Researcher: The target is cytochrome P460 from Jannaschia: MRRLSMPALAAVLFSFPVSAQEAPTCALPADRYDMTAEQIDAMYDCMSDYMIQGYQAEGDEIAMAYRGWTQASIRPAVAGVHGERFLNTFVNDVGAEQYLRFEEGDFEMPVGSILAKEMIGIRDNGDARRAPLLIMTKVDDAPETDGWRYSGVQPTGQALRVSQSFCHDCHVNFDASDSMGYPVEEVRAPN

The starting design is a 65-residue minibinder: MSEYQETAFELIEWLREKGKPVSKQLLEGAELPQDLDEFEFLIDMTGVKKYYKEFMKENGLKPLF

Predicted structure:
Amino acid sequence: MRRLSMPALAAVLFSFPVSAQEAPTCALPADRYDMTAEQIDAMYDCMSDYMIQGYQAEGDEIAMAYRGWTQASIRPAVAGVHGERFLNTFVNDVGAEQYLRFEEGDFEMPVGSILAKEMIGIRDNGDARRAPLLIMTKVDDAPETDGWRYSGVQPTGQALRVSQSFCHDCHVNFDASDSMGYPVEEVRAPN
Amino acid sequence: MSEYQETAFELIEWLREKGKPVSKQLLEGAELPQDLDEFEFLIDMTGVKKYYKEFMKENGLKPLF
Repeated sequence: MRRLSMPALAAVLFSFPVSAQEAPTCALPADRYDMTAEQIDAMYDCMSDYMIQGYQAEGDEIAMAYRGWTQASIRPAVAGVHGERFLNTFVNDVGAEQYLRFEEGDFEMPVGSILAKEMIGIRDNGDARRAPLLIMTKVDDAPETDGWRYSGVQPTGQALRVSQSFCHDCHVNFDASDSMGYPVEEVRAPN
Repeated sequence: MSEYQETAFELIEWLREKGKPVSKQLLEGAELPQDLDEFEFLIDMTGVKKYYKEFMKENGLKPLF
């Protein structure tokens, strides 16, 4: 009789990846520029686990770690860049003190600073869509890009193919913030 | 060359024929995509999604995304 009380072993036999292949339906109740803070929070809550499961699918080290870093904004926001997607930036401990000041000036981020930027796109039918995780890493051997290495992780967990100049040719215009974009002012995390 | 790279280069040719500017980012990025996600990223990040859809329609093709 006690052997029948171990149905947990039967559940272990179902090792299918539950959410890796299924996309939730996260519809936007209004145009991206007309959504309220509450609507944006609800959209992100709908998308959040689905996004991270994709980025982590192949064990990328940054994808495994970045959600434990400091979030630089209180919610995602559209900034008119990166394809007018909702953007949500995380910064590791090395970069957090400087980045979260949101300062302009002649500073450089410490070597080892990493920014991870989540993006949420919008399908033609108005549903939210995952986009690649974009990554900037401050290194000591990339003078051609002011010390920044650009990389990314696709929603499938595969490495994003992107050239350094593809990213830096735009980022170079933020020279007062060491080639970094800050979250829009309305959503910046308190320091 | 992948079909996504080929489509990106054909879009560039089409833009030039229409007298539309072709960004440095699009020219450099066209060499990279190997799958649909990378291709969608290229089109969205370079701001040519509307032109891409027009290009595909003019050629009697269904957009890849």

Modeller: Every structure and change in binding described here is predicted, not measured.

Researcher: Does K24Y/D35H impair this binder's binding to the target?

Modeller: Yes, predicted binding is impaired. Binder K24 forms a salt bridge with target D169, which tyrosine cannot do, while loop residue D35 only grazes target Q154. The lost charge may matter, but the mutant cannot be placed reliably, so the starting design remains the parent.

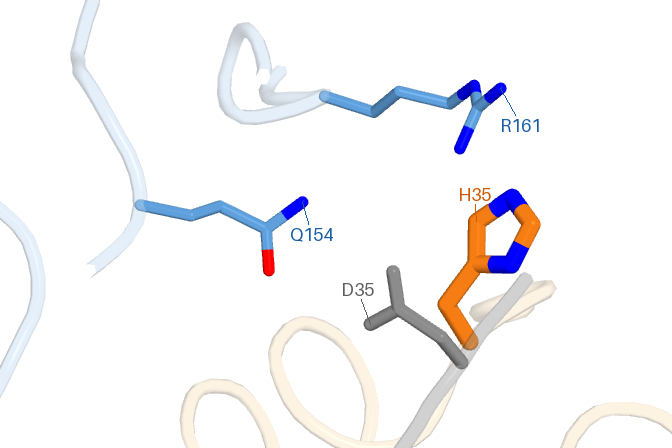
D35H laid onto the parent's pose, with the old side chain gray, the new one orange, and target Q154 and R161 blue. In every panel, a dashed line is a polar contact in that particular model; the text goes by what most predictions agree on, which may be fewer bonds.

Researcher: What does E28K/F41A do to the strength of the complex?

Modeller: It is predicted to weaken it, leaving no clear binding mode. Binder E28 hydrogen-bonds to target S165, and F41, on helix 3, nestles among target M119, L134, L160 and F166. Alanine probably leaves that hydrophobic pocket underfilled.

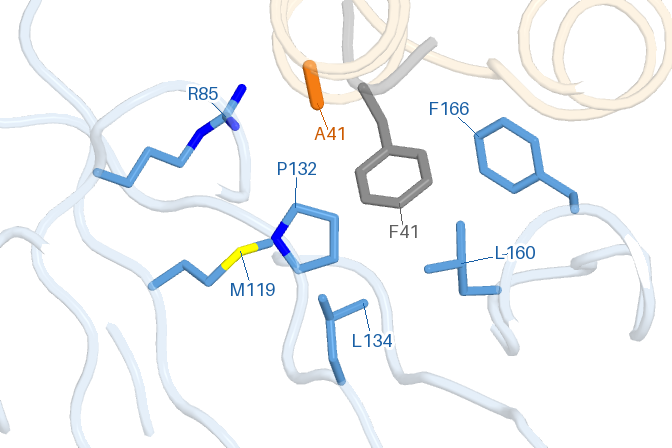
F41A with target M119, L134, L160 and F166.

Researcher: Assess whether Q34G/T46E damages binding.

Modeller: It does; predicted binding suffers, and the placement becomes uncertain. Binder Q34 rests against target R161, and binder T46 against target F166. Glycine removes a side chain and glutamate brings charge beside an aromatic ring; either could be costly.

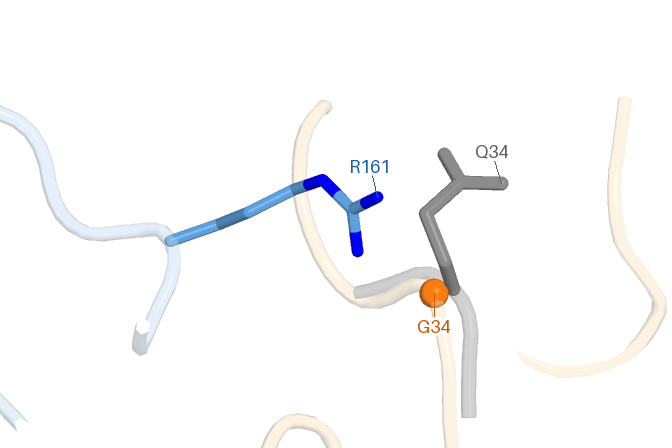
Q34G overlaid on the parent's pose beside target R161.

Researcher: Would F41Y/K53Y help or hurt the interaction?

Modeller: Hurt, according to the prediction, which finds no dependable arrangement. Tyrosine adds a hydroxyl where binder F41 meets the hydrophobic pocket, and on helix 4 it removes the charge pairing K53 with target D124. Both are plausible penalties.

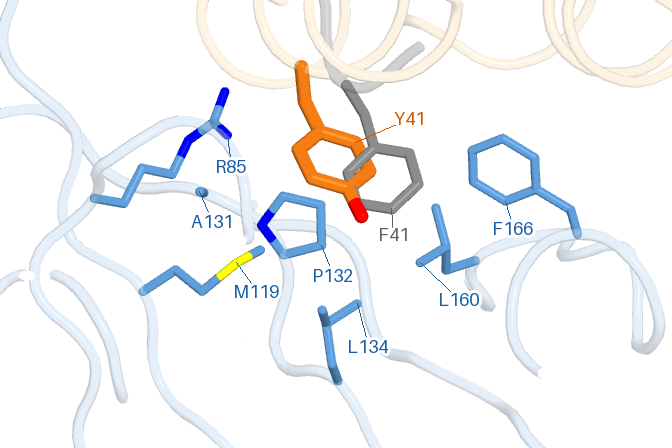
F41Y among target M119, P132, L134, L160 and F166.

Researcher: Would you expect D37Q/K49W to loosen the binder's hold?

Modeller: Yes, the modelled hold loosens. Binder D37 has a salt bridge to target R129, and binder K49 just brushes target I122. The mutant's contacts are too uncertain to show a cause.

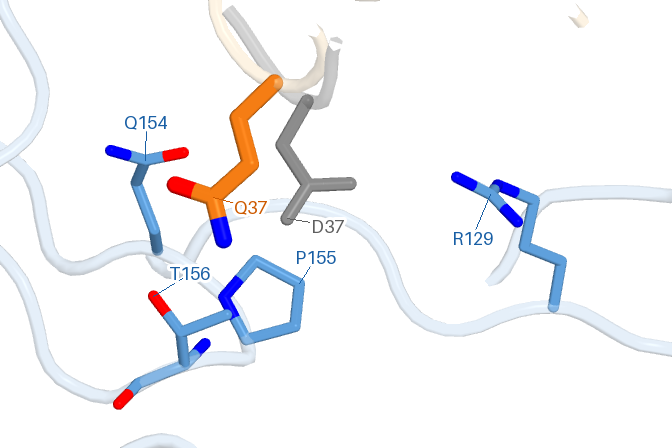
D37Q superimposed on the parent's pose near target R129, Q154 and P155.

Researcher: Does D37N/D44E improve complementarity at the interface?

Modeller: Yes, predicted binding improves, and this mutant becomes the parent. On helix 3, N37 trades the salt bridge with target R129 for a hydrogen bond to target Q154. Binder E44 still lies against target R85 but loses that salt bridge. The new hydrogen bond may help, though neither edit is tested alone.

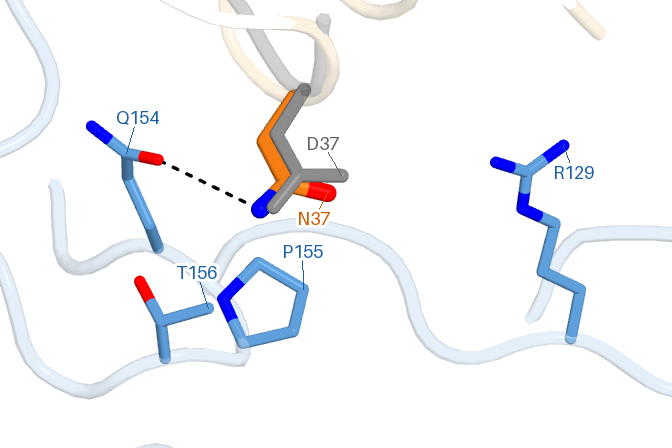
D37N with target R129, Q154, P155 and T156.

Researcher: Does E40R/K49R impair binding?

Modeller: Yes, predicted binding is severely impaired, with no settled placement. Binder E40 pairs with target R129, so arginine there probably turns attraction into repulsion. Binder K49 only skims target I122 and D124, and its replacement keeps the charge.

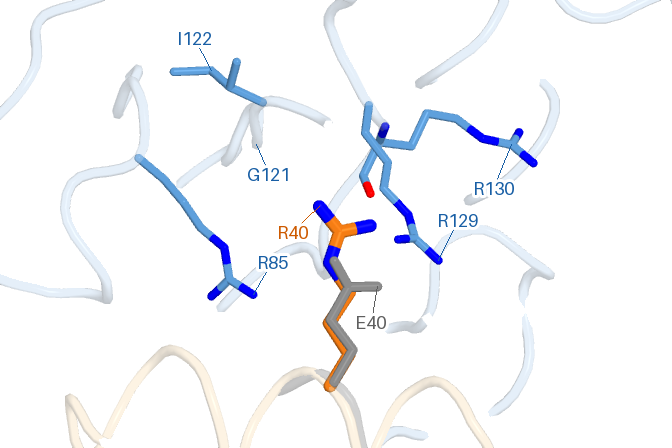
E40R laid onto the parent's pose near target R85, I122 and R129.

Researcher: What does Q25Y/K53H do to the strength of the complex?

Modeller: It weakens the modelled complex greatly and leaves its geometry unclear. Q25, on binder helix 2, leans on target F166, where tyrosine may be too bulky. Histidine, mostly neutral, is probably a poor substitute for binder K53 opposite target D124.

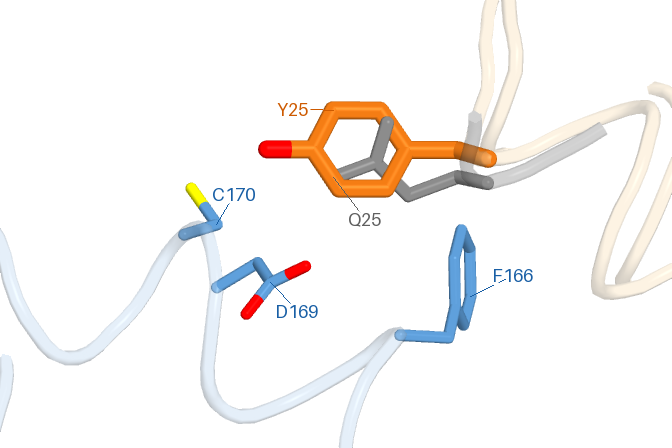
Q25Y beside target F166, D169 and C170.

Researcher: Assess whether D35N/L42F damages binding.

Modeller: It doesn't; predicted binding improves, and both edits are kept. Binder N35 retains the hydrogen bond to target Q154 that D35 makes in the parent. Binder L42 grazes target F166, whereas F42 has no consistent partner. Elsewhere, binder L32 gains a backbone hydrogen bond with target R161, so the benefit may be indirect.

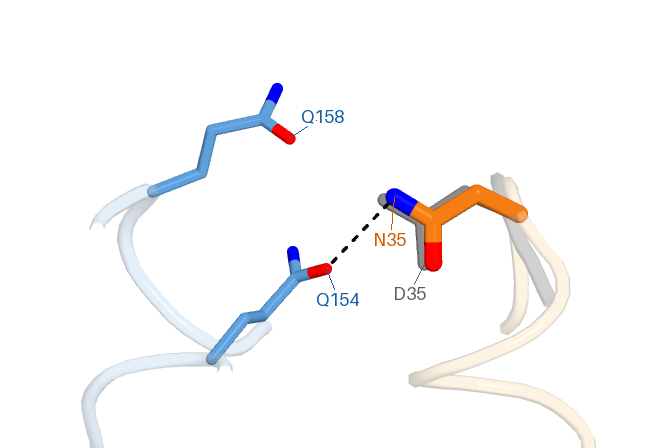
D35N with target Q154 and Q158.

Researcher: Would N37T/K53Y help or hurt the interaction?

Modeller: It is predicted to hurt badly. Binder residue 37 shifts its contact from target P155 to Q154, and binder Y53 hardly reaches target D124, where lysine makes a salt bridge. Losing that bridge would fit the earlier K53 replacements too, although each comes with another edit.

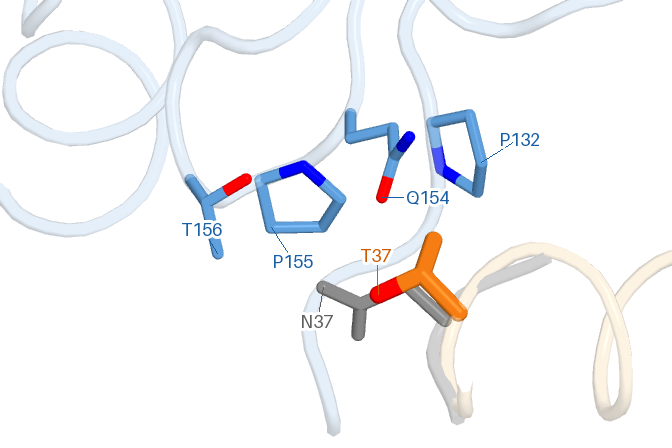
N37T near target P132, Q154, P155 and T156.

Researcher: Would you expect G29I/N37L to loosen the hold?

Modeller: Yes, the predicted hold loosens sharply, and no trustworthy arrangement emerges. Binder G29 lies just within reach of target F166, so isoleucine may crowd it. Binder N37 rests on target P155, and leucine removes an amide that may suit this largely polar loop.

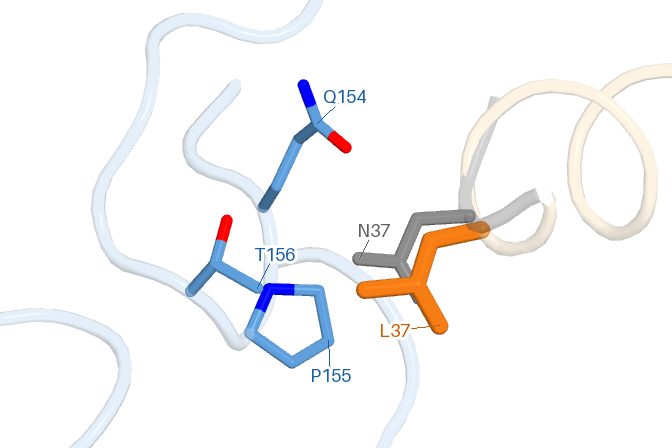
N37L beside target Q154, P155 and T156.

Researcher: Does E6K/M56V improve complementarity at the interface?

Modeller: Predicted binding improves, making this the parent, though not through any evident change in fit. Position 6 on binder helix 1 and position 56 on helix 4 make no lasting target contact before or after, so contacts don't explain the gain.

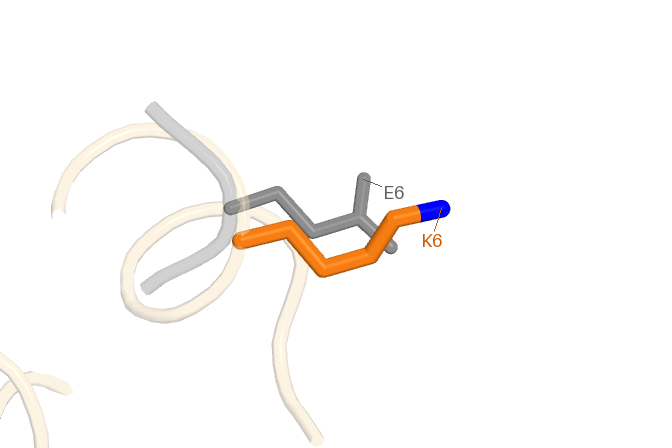
E6K, with no target residue close enough to draw.

Researcher: Does Q25K/E44D impair binding?

Modeller: Yes, computed binding is heavily impaired. Binder Q25 touches target F166 and hydrogen-bonds to its backbone; K25 instead forms a salt bridge with target D169, while binder D44 regains one with target R85. Binder L26 and A30 now meet target F166, and binder E31 pairs with target R161. But binder E28, L32 and E38 lose their respective contacts with target S165, V162 and the R161 backbone. The extra salt bridges apparently don't repay this rearrangement.

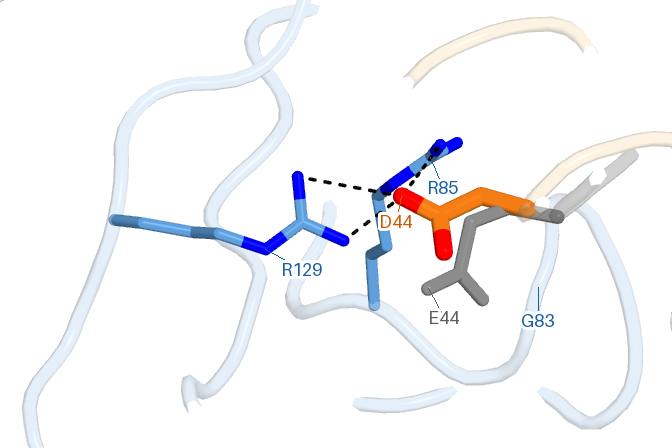
E44D with target G83, R85 and R129.

Researcher: What does E38D/F41V do to the strength of the complex?

Modeller: It is expected to weaken it greatly, with the binder's position unresolved. Binder E38 hydrogen-bonds to target Q154 and the R161 backbone, while binder F41 fills the hydrophobic pocket. The replacements remain acidic and hydrophobic, respectively, but are probably too short.

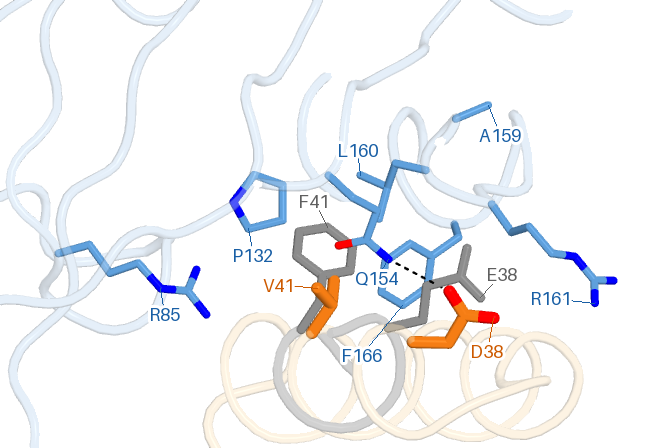
F41V and E38D with target P132, Q154, L160, R161 and F166.

Researcher: Assess whether F9K/P33A damages binding.

Modeller: It doesn't; predicted binding improves, and both edits join the parent. Neither binder position, on helix 1 and in a loop, steadily engages the target before or after. Elsewhere, binder E28 swaps its hydrogen bond from target S165 to the S163 backbone, and both E28 and binder F42 settle against target F166. Binder Q25 loses its bond to the F166 backbone, and binder L32 leaves target V162. The gain may come from this reseating.

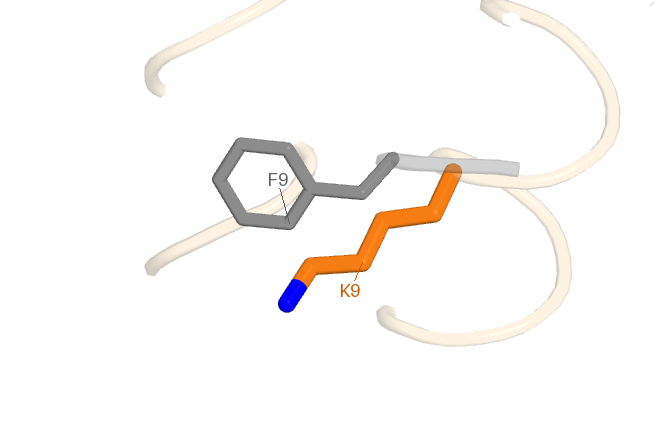
F9K, with no target residue near enough to show.

Researcher: Would E28D/F42R help or hurt the interaction?

Modeller: Hurt, by a large predicted margin. The shorter binder D28 loses the contacts with target S163 and F166, and binder R42 leaves F166 to hydrogen-bond to the target's R161 backbone. Binder Q34 gains a hydrogen bond to R161, but binder E38 loses its salt bridge there and its close fit against target Q154. Uncovering F166 probably contributes.

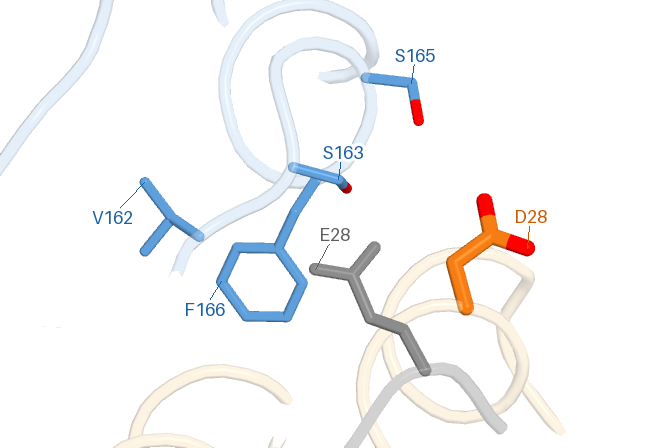
E28D with target V162, S163, S165 and F166.

Researcher: Would you expect E28D/Q34V to loosen the hold?

Modeller: Yes, the modelled hold is far looser, with no reliable docking. Aspartate may again fall short of target S163 and F166, while valine replaces the binder glutamine lying against target R161. E28D is a recurring suspect, but is never isolated.

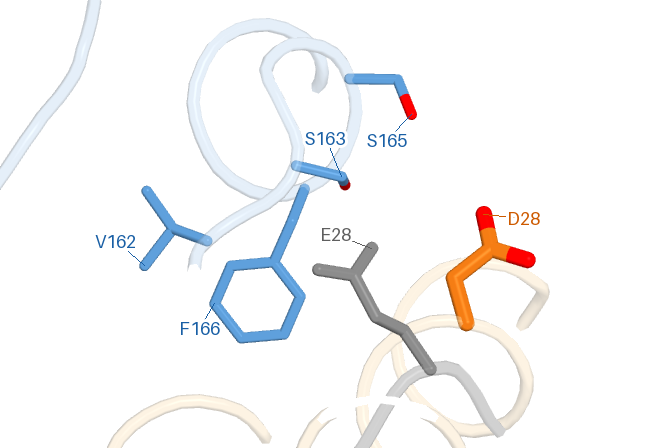
E28D near target S163, S165 and F166.

Researcher: Does G29A/F42H improve complementarity at the interface?

Modeller: No, predicted binding worsens greatly, and the mutant's placement is doubtful. Binder G29 has no persistent target contact in the parent, while F42 sits against target F166. The more polar histidine may suit that ring less well, or alanine may disturb helix 2's packing.

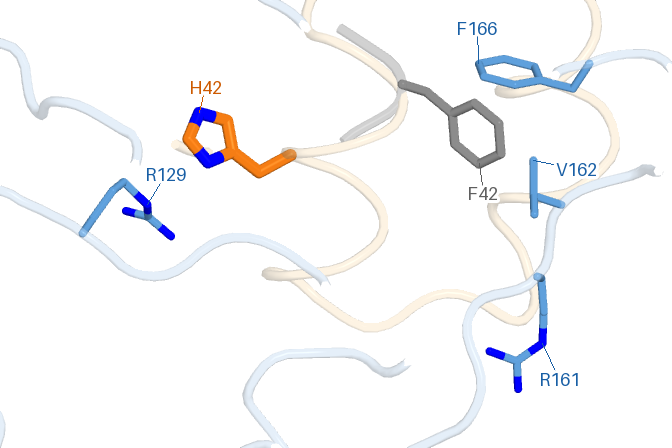
F42H overlaid on the parent's pose with target R129, R161, V162 and F166.

Researcher: Which design comes out best overall?

Modeller: The one carrying E6K/F9K/P33A/D35N/D37N/L42F/D44E/M56V. It is predicted to bind far better than the start, with a confidently modelled interface: MSEYQKTAKELIEWLREKGKPVSKQLLEGAELAQNLNEFEFFIEMTGVKKYYKEFVKENGLKPLF

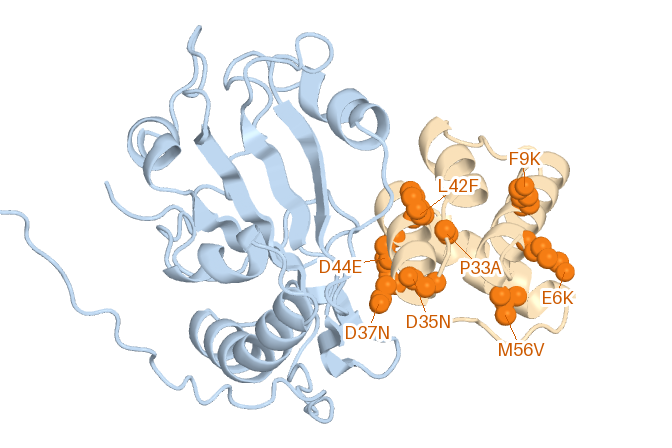
The whole final complex, with the target pale blue, the binder pale orange and side chains that differ from the start as orange spheres.

Researcher: What does this target want from a binder?

Modeller: The predictions favor a hydrophobic centre: phenylalanine at binder position 41 for the pocket of target M119, P132, L134, L160 and F166, with binder Q25, E28, F42, M45 and T46 gathered around F166.

Around it, they favor glutamates at binder positions 28, reaching target S163; 38, reaching target Q154 and R161; 40, pairing with target R129; and 44, lying against target R85. Binder lysines 24 and 53 complement target D169 and D124, and binder asparagines 35 and 37 meet target Q154 and P155.

Because the edits come in pairs, single-position preferences are inferences. Still, the predictions argue against shrinking binder F41, making F41 or F42 more polar, shortening E28 or E38, removing or reversing the charges of K24, E40 or K53, and adding salt bridges at the expense of existing hydrogen bonds.